Client: The site on my target, tryptophan 2,3-dioxygenase from Cytophagales, mixes exposed hydrophobic side chains with acidic and basic ones. How can a helical minibinder cover the greasy parts while accommodating the charges?

The target sequence is MRTEKQHQLTEVHLLHRIWRNELELSLQEVNFWEDLLGTLGEGLEPGATDADTWRVEIDRLHHFRRLSTRLLSDTQIVDGEVADGVLKGHVLDRDTRLDHQYLRKEMDSFHAEFRAFKTEIRQYMVAQPTF

The starting binder, of 88 residues, is NKKKKIKKLIKKLLQIAEDQAKQSKNKEAYKLFKLIAPPLEKKINSDDPDDDDLKILFEIALFLFQMIEDKTPDEKFLKKLEKRLKKK

Computed backbone of the complex, before any changes:
Amino acid sequence: MRTEKQHQLTEVHLLHRIWRNELELSLQEVNFWEDLLGTLGEGLEPGATDADTWRVEIDRLHHFRRLSTRLLSDTQIVDGEVADGVLKGHVLDRDTRLDHQYLRKEMDSFHAEFRAFKTEIRQYMVAQPTF
Amino acid sequence: NKKKKIKKLIKKLLQIAEDQAKQSKNKEAYKLFKLIAPPLEKKINSDDPDDDDLKILFEIALFLFQMIEDKTPDEKFLKKLEKRLKKK
């Protein structure tokens, strides 16, 4: 029979697994968009308006790759703190709880920003006359 | 060569959509994926779509992915796309 503290540890660990899977999927999506933009960028002249717009989208993709990679590492680190707490007496200490709360805010911000970016890049794609 | 790259990208997008549908644990999202993705892949592989057809197929794949994310299918838009595919 689990205690209230064991339920909290199990729930936090489950959330970290979910976030890890979401971030790994986000990296696959970034790879897809980068491949697509690379295909669309073939033949663009440097300095032209379409090349500048294309460069903005590529730079934003690189931002989201770095952010996803950092958050994936942070999630693994904080989950390691949770595991250490379990080994030391099934306690989610205050510092680990604060780390998890900060990570949750980061994940909420990431989801909102990445979703907005994907909406914009879809509109960019629809605006292209052909492939 | 460009057609080949785009067909590959459509298949990549469909794989990402499938992975997303499985993670969501939303049965309706996975049912929608299984309804739309196989006919779409069949048209990509069996037919020889022209550039306009290929863009329509790509837009359907993007829409499917968006619907899986948003949890709210737009049936009117789906019927429009199905009509355009049947005419081609």

Consultant: Its first helix lies along target L25, F32 and L36, beside acidic E29, D35 and E42. Its third reaches from target F131 to basic R115, K118 and R122. All structures and binding effects here come from prediction, not laboratory measurement. Each design modifies the parent sequence, meaning the best binder so far.

Client: Binder I6 rests against target F131. What does the replacement I6L do?

Consultant: It is predicted to be tolerated, with no real gain, so the parent sequence stays. Leucine keeps that contact and also reaches target T39. Either aliphatic shape seems to fit.

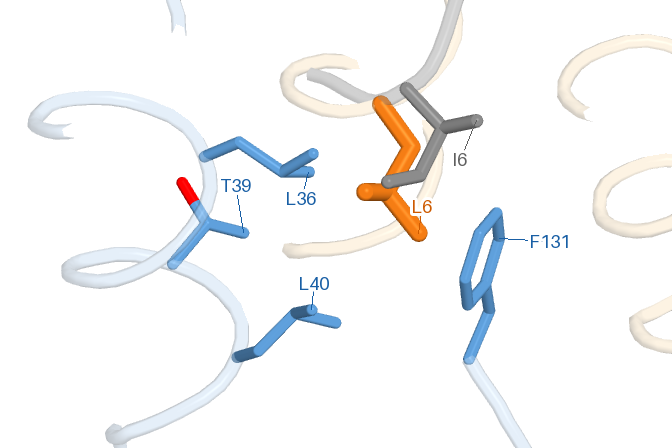
I6L near target L36, T39, L40 and F131, with the old side chain gray, the new one orange and target residues blue. Dashes in these pictures mark polar contacts in a single prediction; the description keeps to bonds found in a majority of the models.

Client: What about K2M, K5M, K12Y and K55R? K2 holds target F131, K5 and K12 pair with target E42 and D35, and K55 hydrogen-bonds to the backbone of target V126 and Q128.

Consultant: Together they are predicted to be severely damaging. No reliable binding arrangement emerges. Losing the salt bridges may contribute, but no replacement can be singled out.

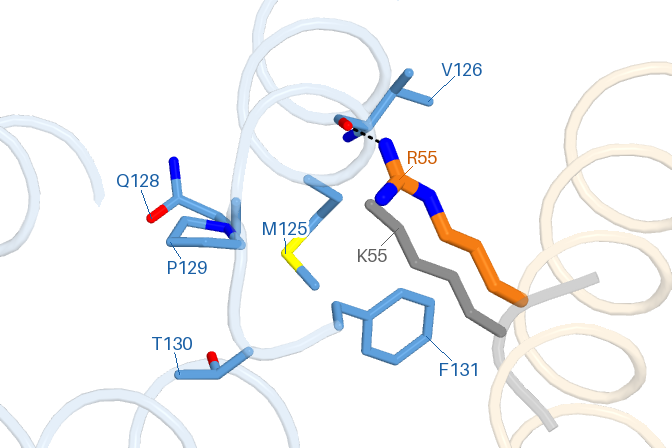
K55R beside the target segment from M125 to F131.

Client: Binder F65 lies against target E29. How does F65N fare?

Consultant: It is expected to help greatly, and joins the parent sequence. Asparagine hydrogen-bonds to target R122, while binder K55 gains a bond to the backbone of target M125. A small polar amide probably suits these charged surroundings better than an aromatic ring.

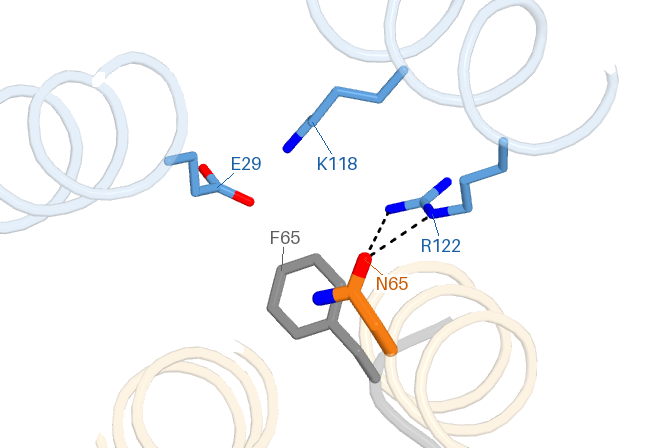
F65N among target E29, K118 and R122.

Client: And L62M, where the leucine contacts target W33?

Consultant: That is computed to be unfavorable. Methionine keeps W33 and adds target R122 and M125, but binder K55 loses its hold on target M125 and T130. A local gain may be offset elsewhere.

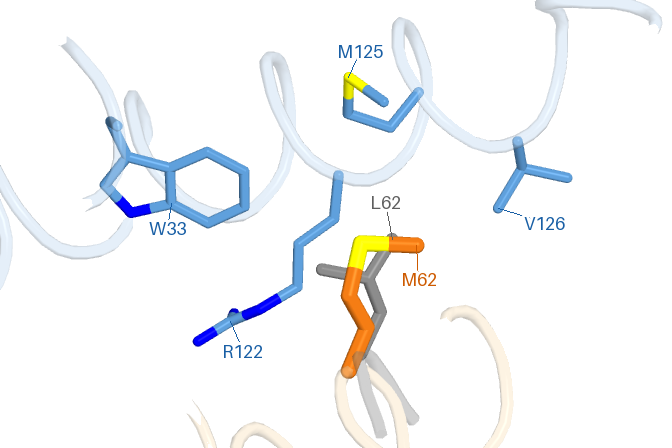
L62M with target W33, R122, M125 and V126.

Client: Consider K2F, L9N, K55I and E69D. K2 grazes target T39, L40 and F131; L9 sits on target F32, D35 and L36; K55 binds the target's tail; E69 pairs with target K118 and R122.

Consultant: This design is far inferior by the score. The binder shifts, and none of the new residues keeps a steady contact. Asparagine is a poor hydrophobic partner and isoleucine has no side-chain hydrogen-bond donor, so either could contribute.

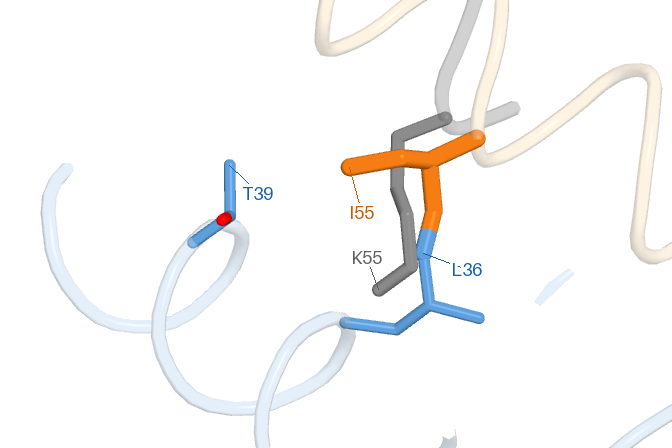
K55I with target L36 and T39, the old binder overlaid on the new pose.

Client: K5 leans on target T39 and forms a salt bridge with target E42. What of K5N alone?

Consultant: It is expected to hurt badly. Asparagine only brushes those residues. Being short and neutral, it presumably cannot replace lysine's reach and charge.

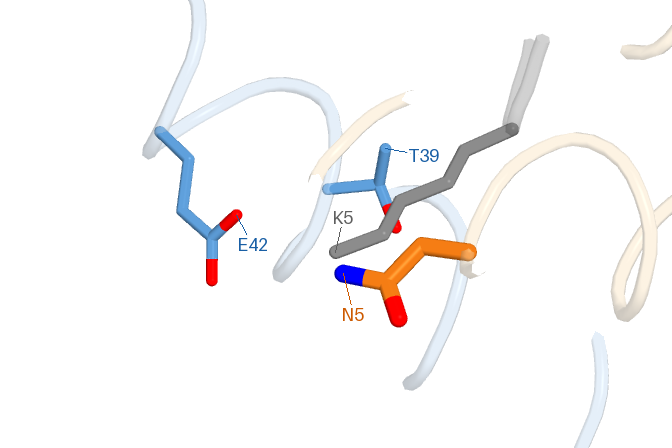
K5N opposite target T39 and E42.

Client: Suppose we combine K5Q, L9Y, L54D and L62N. K5 pairs with target E42, and the leucines touch target F32, F131 and W33, respectively.

Consultant: The combination is computed to be highly unfavorable, and the binder has no dependable placement. Removing a charge while adding polarity against aromatic rings is a plausible cause, though the effects are inseparable.

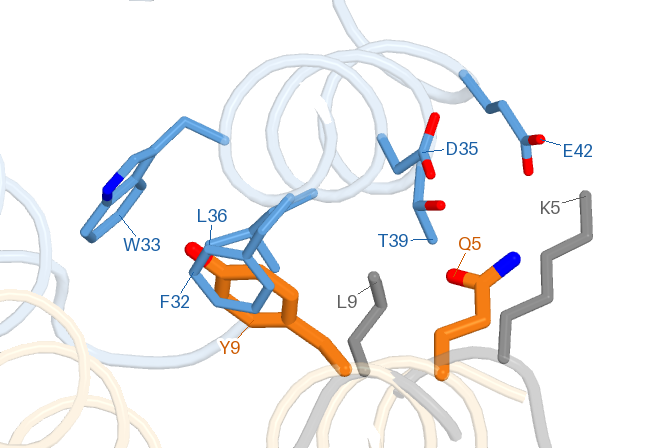
L9Y and K5Q overlaid on the earlier pose, near target F32, L36, T39 and E42.

Client: How about K5R, K55V, N65V and E82D? The original residues engage target E42, the backbone of target M125 and Q128, target R122 and target R104, in that order.

Consultant: They are predicted to be very damaging, leaving no trustworthy complex. The valines cannot make the side-chain hydrogen bonds of K55 and N65, which may be part of the trouble.

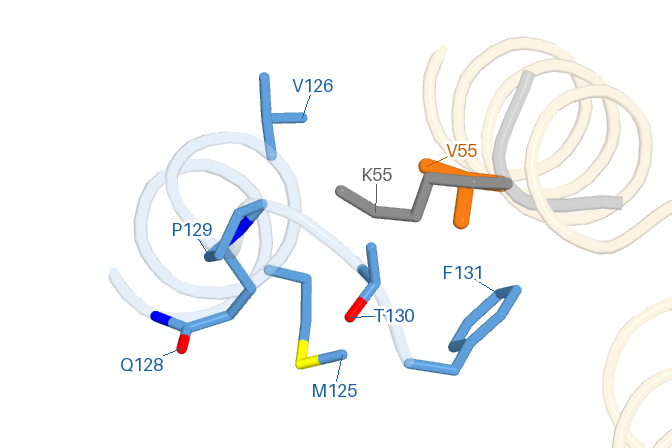
K55V overlaid on the earlier pose, beside target M125 through F131.

Client: Binder L54 touches target F131. What happens with L54Y?

Consultant: By the score, it is much inferior. Tyrosine finds no stable partner, and neighboring K55 loses target M125 and T130. The larger ring may fit poorly here and unsettle that lysine.

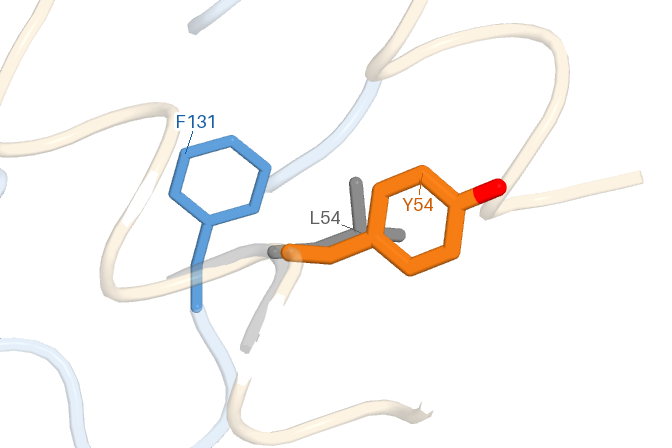
L54Y and target F131.

Client: Take L54F, E69W, L78W and E82W. L54 meets target F131, E69 pairs with target K118 and R122, L78 skims target L15, and E82 pairs with target R104.

Consultant: This set is expected to hurt substantially. The new rings make glancing contacts at most, and binder N65 loses its bond to target R122. Trading salt bridges for poorly seated bulk probably contributes.

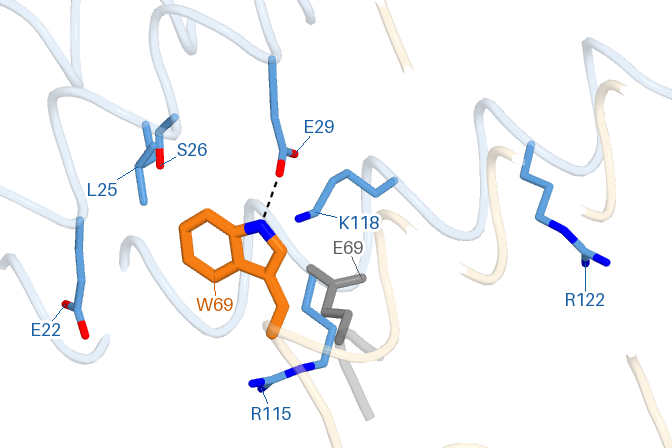
E69W near target E29, R115, K118 and R122.

Client: In the fourth helix, R84 bonds to target H7 and pairs with target E11. Does R84K matter?

Consultant: It is computed to be about neutral and is not kept. Lysine makes no lasting target contact, suggesting that those interactions contribute little.

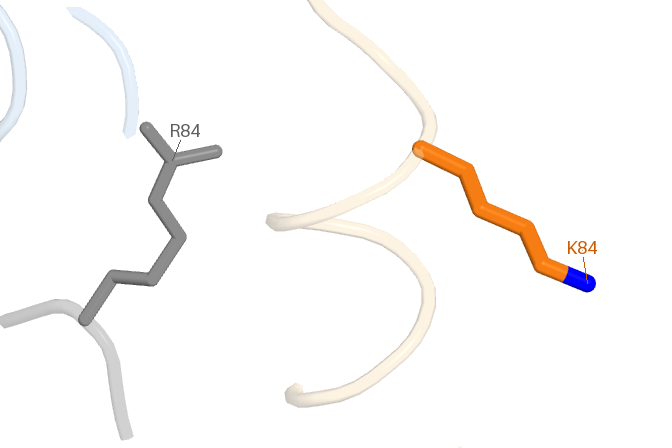
R84K, with the old binder overlaid on the new pose and no target residue close enough to draw.

Client: What about K5R, Q20H, F58W and F77V? K5 pairs with target E42, Q20 touches target L25, F58 nestles among target F32, L36, M125 and F131, and F77 meets target I18.

Consultant: The group is predicted to be damaging. Arginine preserves the salt bridge and histidine bonds to target E29, but tryptophan loses M125, valine loses I18, and binder L62 leaves target W33. Disturbed hydrophobic packing may outweigh the polar gain.

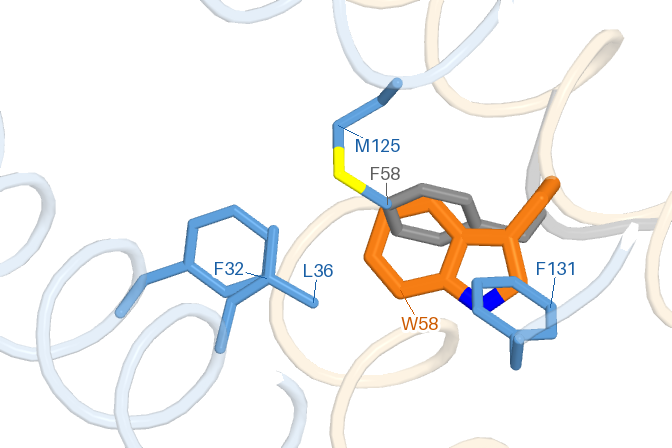
F58W amid target F32, L36, M125 and F131.

Client: And K2M, L9K, F63I and K88R? L9 covers target F32, D35 and L36. K2 grazes target T39, L40 and F131, K88 grazes target E4 and Q8, and F63 has no steady partner.

Consultant: This design is inferior by the score. K9 pairs with target D35 but leaves F32, while binder K5 and K12 lose their salt bridges. R88 touches target E4. The new ion pair may merely displace existing interactions.

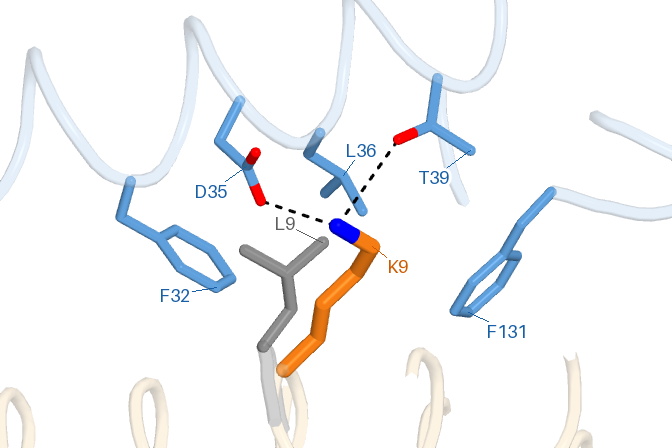
L9K near target F32, D35 and L36.

Client: What if L9, on that same patch, undergoes only L9M?

Consultant: That is expected to hurt. Methionine retains target F32 and L36 and trades D35 for T39, which binder K5 stops touching. Leucine's branched shape seems to matter beyond its hydrophobicity.

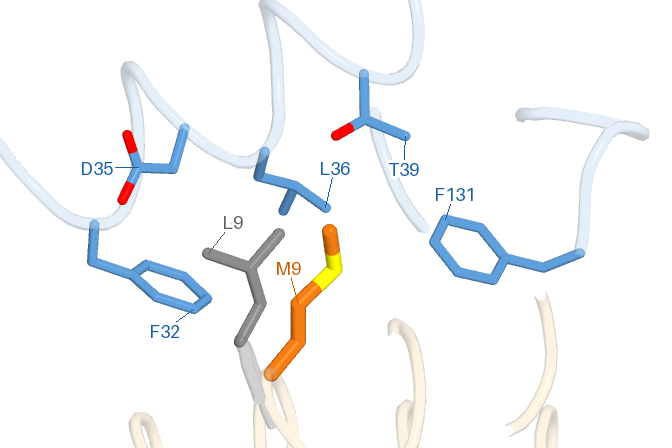
L9M near target F32, D35, L36 and T39.

Client: Returning to L62, against target W33, what does L62A do?

Consultant: The replacement is computed to be unfavorable. Alanine touches target R122 instead, and binder K55 loses target M125 and T130. It is probably too small to cover the tryptophan.

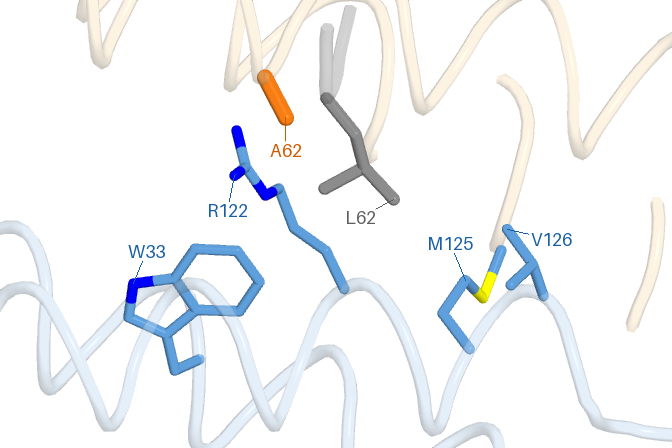
L62A with target W33, R122, M125 and V126.

Client: E69 pairs with target K118 and R122, contacts target R115 and lies near target E29. How is E69D by itself?

Consultant: It is predicted to be tolerated, without displacing the parent sequence. Aspartate keeps the salt bridges, so charge appears more important than length. It is therefore unlikely to explain, alone, the earlier loss with K2F, L9N and K55I.

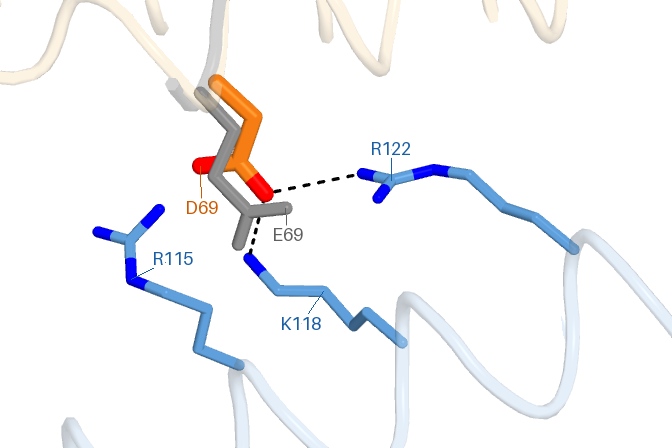
E69D facing target R115, K118 and R122.

Client: Consider K12E, D19T, L62M and E82F. K12 pairs with target D35, D19 skims target L25, L62 touches target W33, and E82 pairs with target R104.

Consultant: This design is superior by the score and becomes the parent sequence. T19 and binder I16 settle on target L25, M62 spans target W33, R122 and M125, and binder F63 reaches target V126. Better packing may compensate for E12 facing a like charge and F82 losing its partner. No replacement earns individual credit, and L62M alone was computed to be unfavorable.

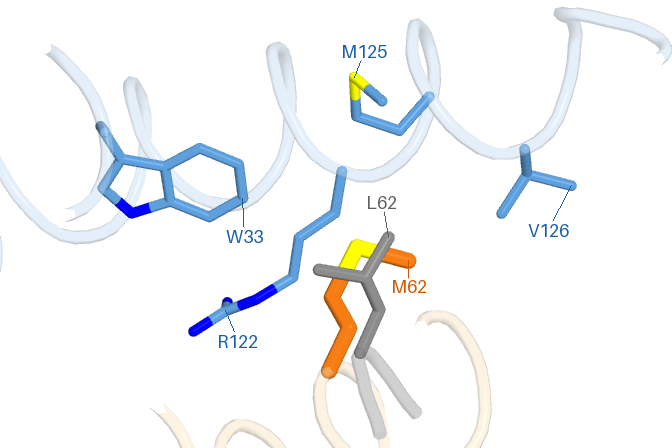
L62M beside target W33, R122, M125 and V126.

Client: What about K5R, Q23S, K55R and E59Q? K5 contacts target T39 and E42, Q23 touches target N21, K55 bonds to the backbone of target M125 and Q128, and E59 brushes target M125 and V126.

Consultant: They are predicted to be strongly damaging. R5 keeps E42 but loses T39, R55 bonds to the backbone of target F131 instead, and S23 and Q59 lack steady contacts. Preserving charge may not be enough when the geometry changes.

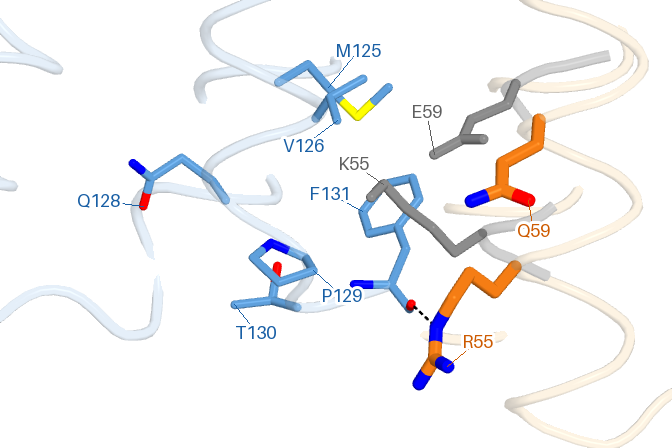
K55R and E59Q along target M125 through F131.

Client: Which design is best overall, and what does this target want?

Consultant: It carries F65N plus K12E, D19T, L62M and E82F. It is far superior to the start by the score, with a confidently predicted interface.

Its sequence is NKKKKIKKLIKELLQIAETQAKQSKNKEAYKLFKLIAPPLEKKINSDDPDDDDLKILFEIAMFLNQMIEDKTPDEKFLKKLFKRLKKK

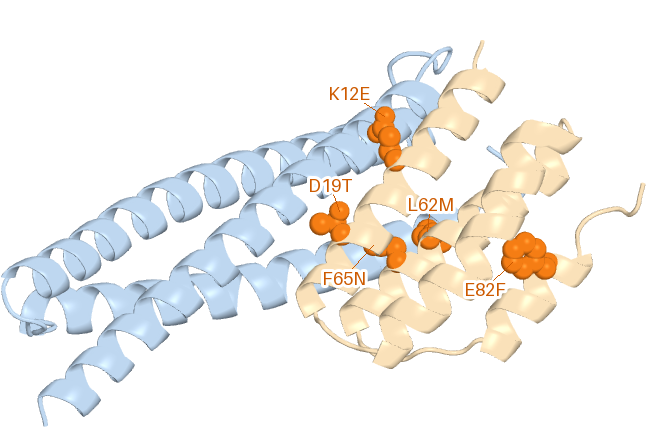
The final complex, with the target pale blue, the binder pale orange and side chains differing from the start as orange spheres.

Consultant: The predictions favor a closely fitted hydrophobic center: binder L9, L13, I16 and F58 around target F32, leucine at 54, and leucine or, in the final combination, methionine at 62 against target W33. Around it, they favor a long positive side chain at 5 for target E42, an acid at 69 for target K118 and R122, and a small polar residue at 65. Lysine at 55 appears suited to the backbone of the target's tail, though it was only replaced alongside other residues.

They argue against a short neutral residue at 5, aromatic bulk at 54 or 65, alanine at 62 and replacing L9. Extra contacts alone are no assurance of stronger predicted binding, especially when they disturb existing ones.